# Side-chain substitutions in a minibinder against a Bacteroides DUF6398 protein

Target, a DUF6398 domain-containing protein from Bacteroides: MDKKQELKLREQKLIDFVSSFCKQKLNDEYEQLCIKMIRKLCRKRNCPFERGNLEIWAASIIYTIGNMNFLFDKSFEPYIHSREIHDFFGTKSSTIGAKSRVIRDLLNLAPYFDKDFSTSRMSVQNPYNKLVEVDGFLLNIESLPEEYQQMVKEARNRGEDIAFTTNK

Starting design, an 87-residue minibinder: MKKRYLDLDFDGIKMDIDIFEKGNFLFIQLFFDDIVSKDEMDDKKVSDIVKEIGKRLGKKVKYFVPFSPDSDGELEAVLLVVKIEDN

Here is the predicted structure of the unmutated complex.
């Protein structure tokens, strides 16, 4: 079996691992995002899961997608505790974190700005979009007078970042 | 937008840090090597860590806004937006 066929078998086994977890603990959307990430990693010149334990890589992919989508925050749905990943794959959090860093570096992931690996809920309700700069301070938009909330909404609908001063 | 990485050991708390610079703001994720309790990561500790990050980047920190996930006393990551001095 040549190297490319061997890598393709490892890719499929990795997909099977993430699918098993997502079907039991998450949903179809998370499953598809994890598969998307696996396929993108596999196309890299130095695919990271050519070697190493595929269960640890599966855990790291789920963890990376989860962090990007507030999976571990109770105020979001779906929610799981991160230990459910560790327990499912029999891995340590520090080992998952190290491989997650490899993934984030290789794919140049930006959790605030990366739409390719965002759930539909995150694409609409990203918490970082609730911030606005007023007089040099970052404030929660919801704490502003409604006049300013409307101004921010309108500017963002036009694709603009907005900041203002109250000094007039 | 400029992406940078740091490793930091602050008072025995080991963290992997992703930093995204946009304008006069740093968008920062702290990923902890081991589980950290919220009691260990109080507001003063976060402030001291933010100042250390600024020092290592050669940036003067004006203030920060934390966006930590709600995870019942245990932290996987801390999310921050930091205002740095104007260029």
């Amino acid at each position: 079996m040549d190297k490319k066929q061997e890598l393709k078998l490892r890719e499929q086994k990795l997909i099977d691992f993430v699918s098993s977890f997502c079907k039991q603990k998450l949903n179809d959307e998370y499953e598809q995002l994890c598969i998307k990430m696996i396929r993108k990693l596999c196309r890299k010149r130095n695919c990271p899961f050519e070697r190493g334990n595929l269960e640890i890589w599966a855990a790291s992919i789920i963890y990376t997608i989860g962090n990007m989508n507030f999976l571990f925050d109770k105020s979001f749905e779906p929610y799981i505790h991160s230990r459910e990943i560790h327990d499912f794959f029999g891995t340590k959090s520090s080992t998952i974190g190290a491989k997650s860093r490899v993934i984030r570096d290789l794919l140049n992931l930006a959790p605030y700005f990366d739409k390719d690996f965002s759930t539909s809920r995150m694409s609409v309700q990203n918490p970082y979009n609730k911030l606005v700069e007023v007089d040099g301070f970052l404030l929660n938009i919801e704490s502003l007078p409604e006049e300013y909330q409307q101004m921010v909404k309108e500017a963002r609908n036009r694709g603009e970042d907005i900041a203002f001063t109250t000094n007039k | 937008m400029k992406k940078r990485y740091l490793d930091l050991d602050f008072d025995g708390i080991k963290m992997d840090i992703d930093i995204f610079e946009k304008g006069n703001f740093l968008f920062i994720q702290l990923f902890f090597d081991d589980i950290v309790s919220k009691d260990e990561m109080d507001d003063k500790k976060v402030s001291d860590i933010v100042k250390e990050i600024g020092k290592r980047l050669g940036k003067k920190v004006k203030y920060f806004v934390p966006f930590s996930p709600d995870s019942d006393g245990e932290l996987e990551a801390v999310l921050l937006v930091v205002k740095i001095e104007d260029n």

The binder's strands lay against the target's charged R101, R104 and D105 and a largely hydrophobic surface including P111, Y112, Y128 and L138. A binder loop reached target D73, K74, H81 and S82. All structures and binding effects here are presumably reasonable estimates from computation, and none was measured.

Each substitution was made in the incumbent, the best design up to that point.

## Trial 1: Y5K

Binder Y5, in strand 1, packed and hydrogen-bonded with target D105. Versus the incumbent, here the starting design, Y5K was predicted to be an about equally good binder and was not kept. The lysine formed a salt bridge with D105 but lay near target R101 and R104, so repulsion may have offset attraction.

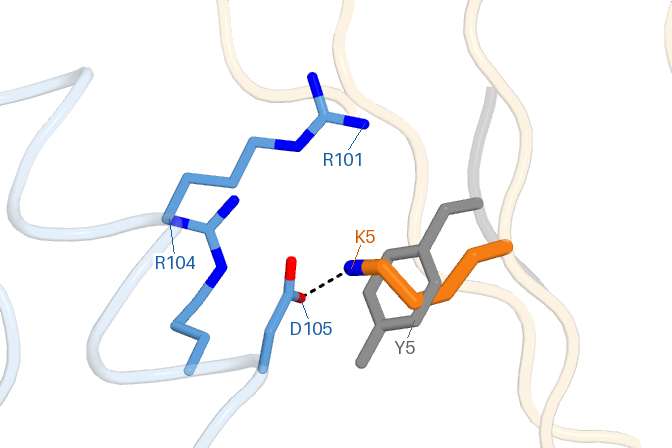
Y5K beside target R101, R104 and D105, with the old side chain gray, the new one orange and target residues blue. Throughout, dashed lines are the polar contacts of just the one model drawn; the description keeps to bonds found in a majority of the models.

## Trial 2: D7W

Binder D7, also in strand 1, formed a salt bridge with target R101. The D7W variant was expected to lose affinity and was discarded. It could not be placed reliably on the target, perhaps because a bulky, neutral ring had replaced the arginine's charge partner.

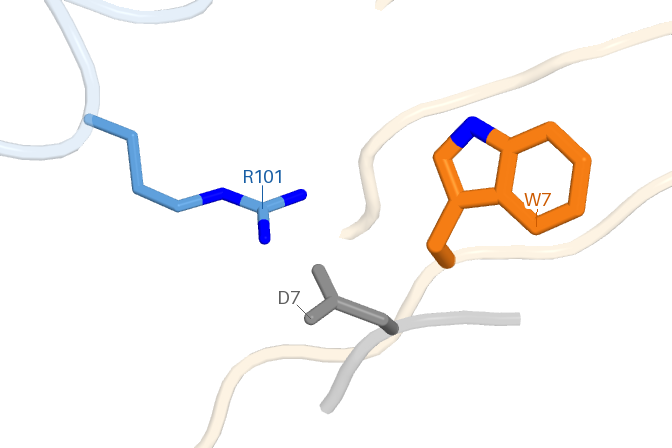
D7W with target R101.

## Trial 3: F20S

Binder F20, in strand 2, rested against target L109, A110 and P111. With F20S, the design was predicted to bind less readily and was dropped. Its position on the target became uncertain. A small, polar serine probably could not cover this nonpolar patch.

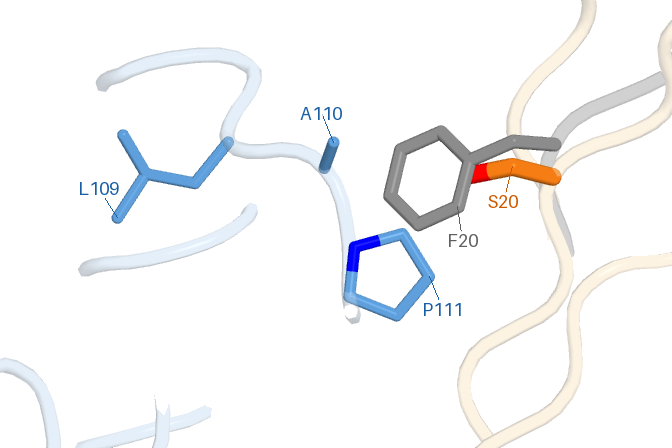
F20S with target L109, A110 and P111.

## Trial 4: F20I

Isoleucine next replaced the same ring against target L109, A110 and P111. The predicted effect of F20I on binding was strongly unfavorable, and F20 stayed. Again no dependable binding arrangement emerged. Together, the two substitutions suggested that the patch needed a broad, flat ring rather than hydrophobicity alone.

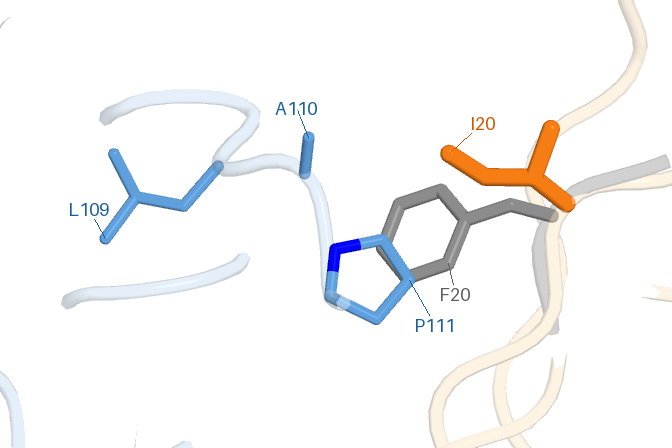
F20I with target L109, A110 and P111.

## Trial 5: F27Y

Binder F27, in strand 3, packed against target Y112. The F27Y variant's modelled hold was neither appreciably firmer nor looser, so the incumbent stood. The tyrosine lay against target F113 and Y128 instead, apparently a comparable aromatic arrangement, although the binder's loop lost some contacts.

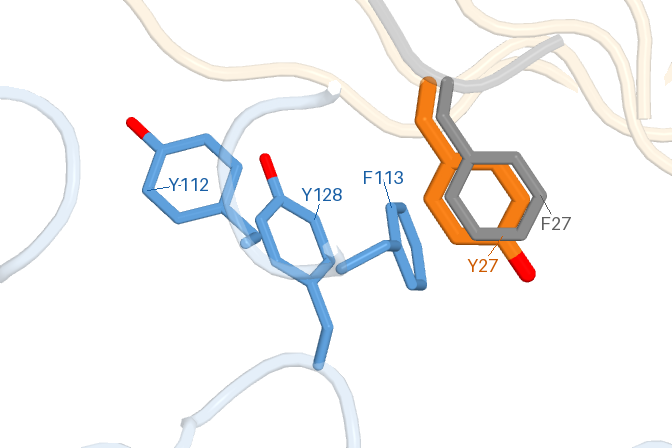
F27Y with target Y112, F113 and Y128.

## Trial 6: S71Q

Binder S71, in the loop between strands 4 and 5, had no persistent contact with the target. S71Q was predicted to be a much stronger binder and became the incumbent. The glutamine packed against target F72, Y79 and H81 and hydrogen-bonded to the side chain and backbone of S82, while its own backbone bonded to that of F72. Its length and amide tip probably anchored the loop at a site beyond serine's reach.

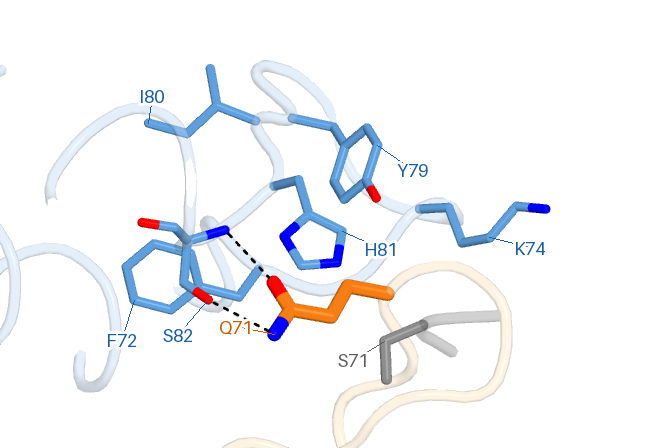
S71Q with target F72, K74, Y79, I80, H81 and S82.

## Trial 7: D70L

Neighboring binder D70 made a backbone-to-backbone hydrogen bond with target K74. Versus the incumbent, D70L was probably a far weaker binder in the prediction and was rejected. The leucine found no lasting contact, and binder Q71 lost its hold on target Y79 and S82. The aspartate may have supported the loop shape that positioned Q71.

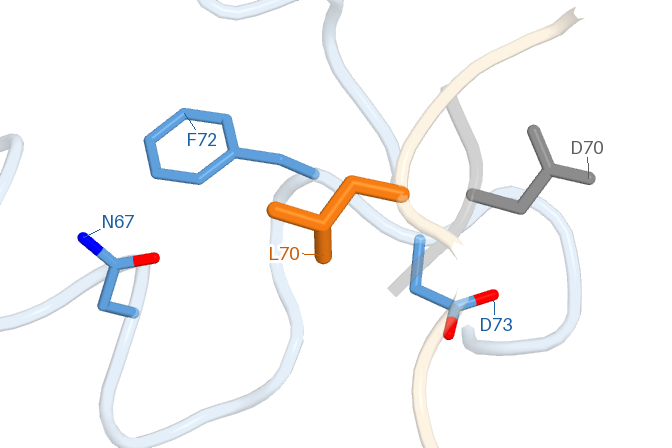
D70L with target N67, F72 and D73.

## Trial 8: Q71H

Binder Q71 engaged target F72, Y79, H81 and S82. The Q71H variant was expected to lose much affinity, and the glutamine remained. Histidine kept only the packing against F72, and binder D70 lost its bond to target K74. Like serine, the rigid ring seemingly could not reproduce the amide's reach and bonding geometry.

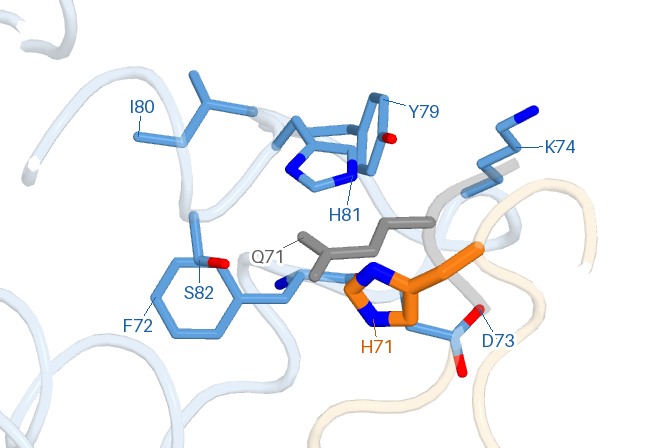
Q71H with target F72, D73, K74, Y79, I80, H81 and S82.

## Trial 9: F31A

Binder F31, in strand 3, packed against target N67 and R104. With F31A, the design was computed to bind far less readily and was set aside. Alanine made no consistent contact, and the salt bridge from binder D16 to R104 disappeared. The ring probably both filled space and steadied the arginine.

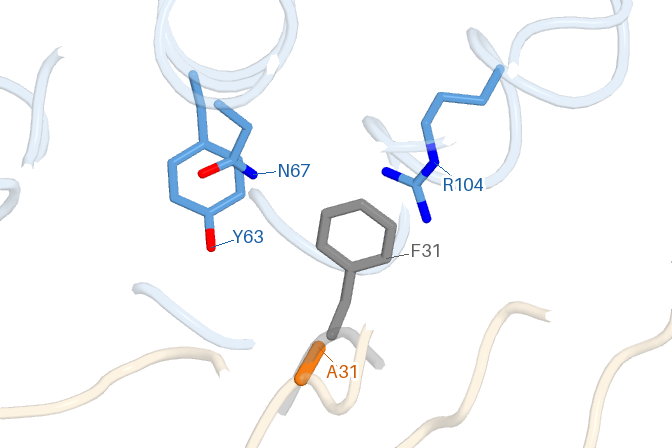
F31A with target Y63, N67 and R104.

## Trial 10: L79Y

Binder L79, in strand 5, touched target F70, Y112 and Y128. The predicted effect of L79Y on binding was favorable, and it joined S71Q in the incumbent. The tyrosine gave up Y112 and Y128 but retained F70 and hydrogen-bonded to the backbone of target N67. Binder F67 also gained contact with target F70. The added bond and aromatic clustering plausibly outweighed the lost packing.

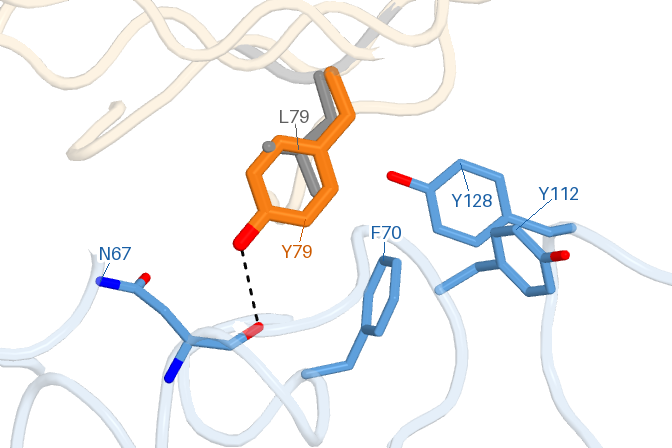
L79Y with target N67, F70, Y112 and Y128.

## Trial 11: F27I

In this incumbent, binder F27 contacted target Y112 and Y128. The F27I variant's modelled hold was firmer, and the substitution was carried forward. Isoleucine kept both contacts and added target P111 and F164. Nearby, binder K22 gained a hydrogen bond to Y112, and binder F25 reached F164. A compact, branched side chain may have let the surfaces settle together better than either phenylalanine or tyrosine had.

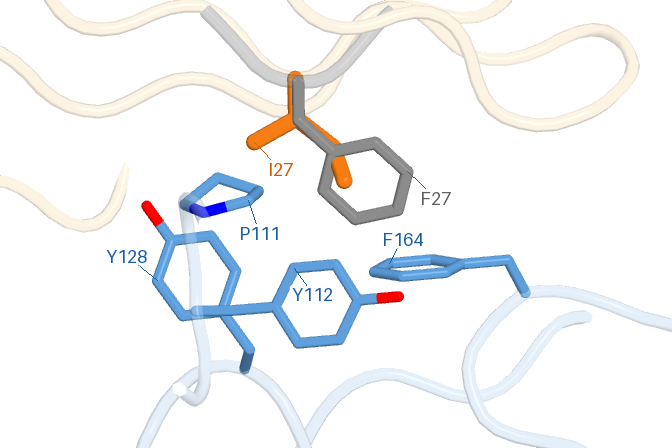
F27I with target P111, Y112, Y128 and F164.

## Trial 12: D18Y

Binder D18, in strand 2, formed a salt bridge with target R104. D18Y was predicted to be a weaker binder than the incumbent and was not retained. The tyrosine packed against target R101 and R104, which apparently did not compensate for the missing negative charge.

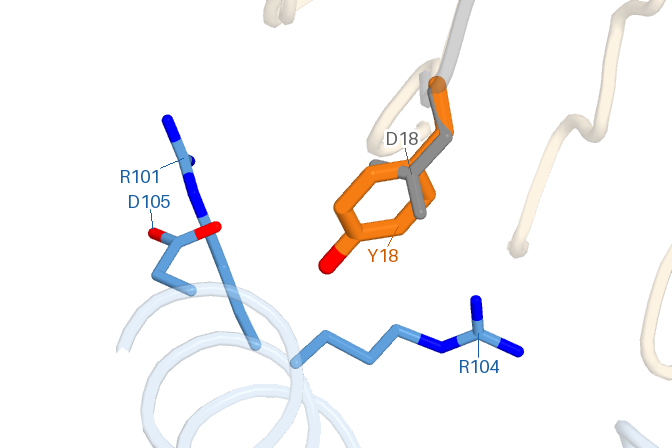
D18Y with target R101, R104 and D105.

## Trial 13: A77Q

Binder A77, in strand 5, made no regular contact with the target. Versus the incumbent, A77Q was a far weaker predicted binder and was discarded. The glutamine packed and hydrogen-bonded with target N67, but binder K22, F25 and Q29 lost contacts with target Y112, F164 and Y128, respectively. Accommodating the longer side chain may have shifted the binder's sheet.

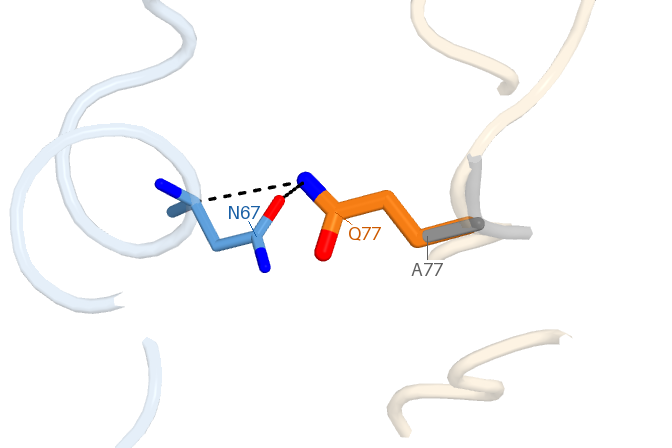
A77Q with target N67.

## Trial 14: V81I

Binder V81, also in strand 5, sat against target Y128, L131, L138 and F164. The V81I variant was expected to keep roughly the incumbent's affinity and was not adopted. Isoleucine retained only the leucine contacts. The contacts did not explain why losing the aromatic partners mattered so little.

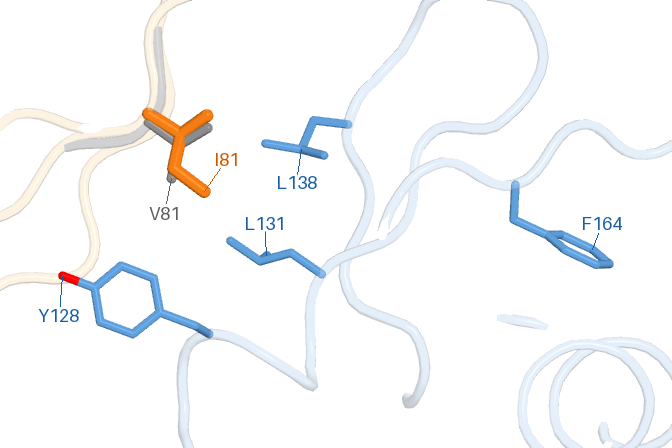
V81I with target Y128, L131, L138 and F164.

## Trial 15: P69H

Binder P69, in the loop, packed against target D73. With P69H, the design was predicted to bind far less readily and was rejected. Histidine lay against target N67 and F70 instead, while binder Q71, F25 and Q29 lost contacts with target Y79, F164 and Y128, respectively. Proline's rigidity had probably helped set the loop's course.

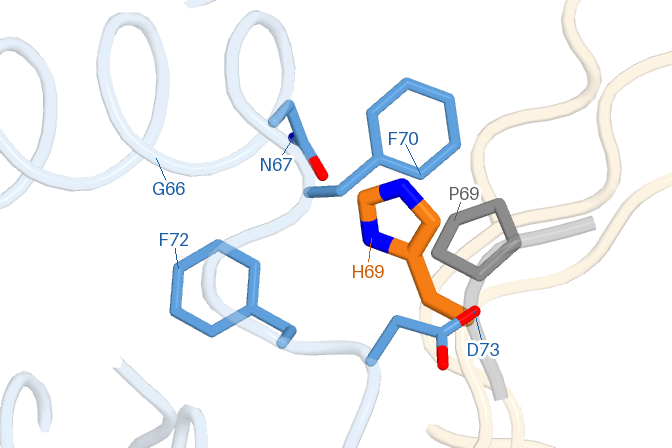
P69H with target G66, N67, F70, F72 and D73.

## Final design and target preferences

The best design combined S71Q, L79Y and F27I. It was predicted to bind far better than the starting design, with a confidently modelled interface.

Final sequence: MKKRYLDLDFDGIKMDIDIFEKGNFLIIQLFFDDIVSKDEMDDKKVSDIVKEIGKRLGKKVKYFVPFSPDQDGELEAVYLVVKIEDN

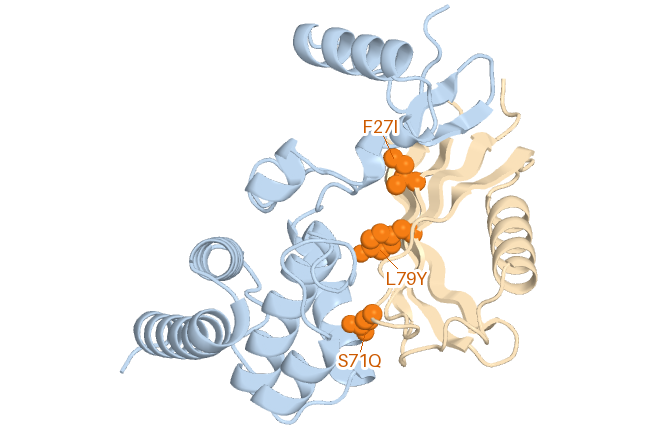
The final complex, with the target pale blue, the binder pale orange and side chains that differ from the start as orange spheres.

The predictions favored a glutamine at binder position 71, bonding to target S82, with P69 and D70 preserved beside it. On the binder's sheet, they favored tyrosine at 79 for target F70 and the N67 backbone, isoleucine at 27 among target P111, Y112, Y128 and F164, and valine or isoleucine at 81 against target L131 and L138. Phenylalanine was preferred at binder position 20, facing target P111, and at 31, facing target N67 and R104. Target R101 and R104 were best matched by the aspartates at binder positions 7 and 18.

The predictions argued against removing those rings or charges, disturbing the loop around Q71, and enlarging binder A77 to glutamine, whose new hydrogen bonds came with losses elsewhere in the interface.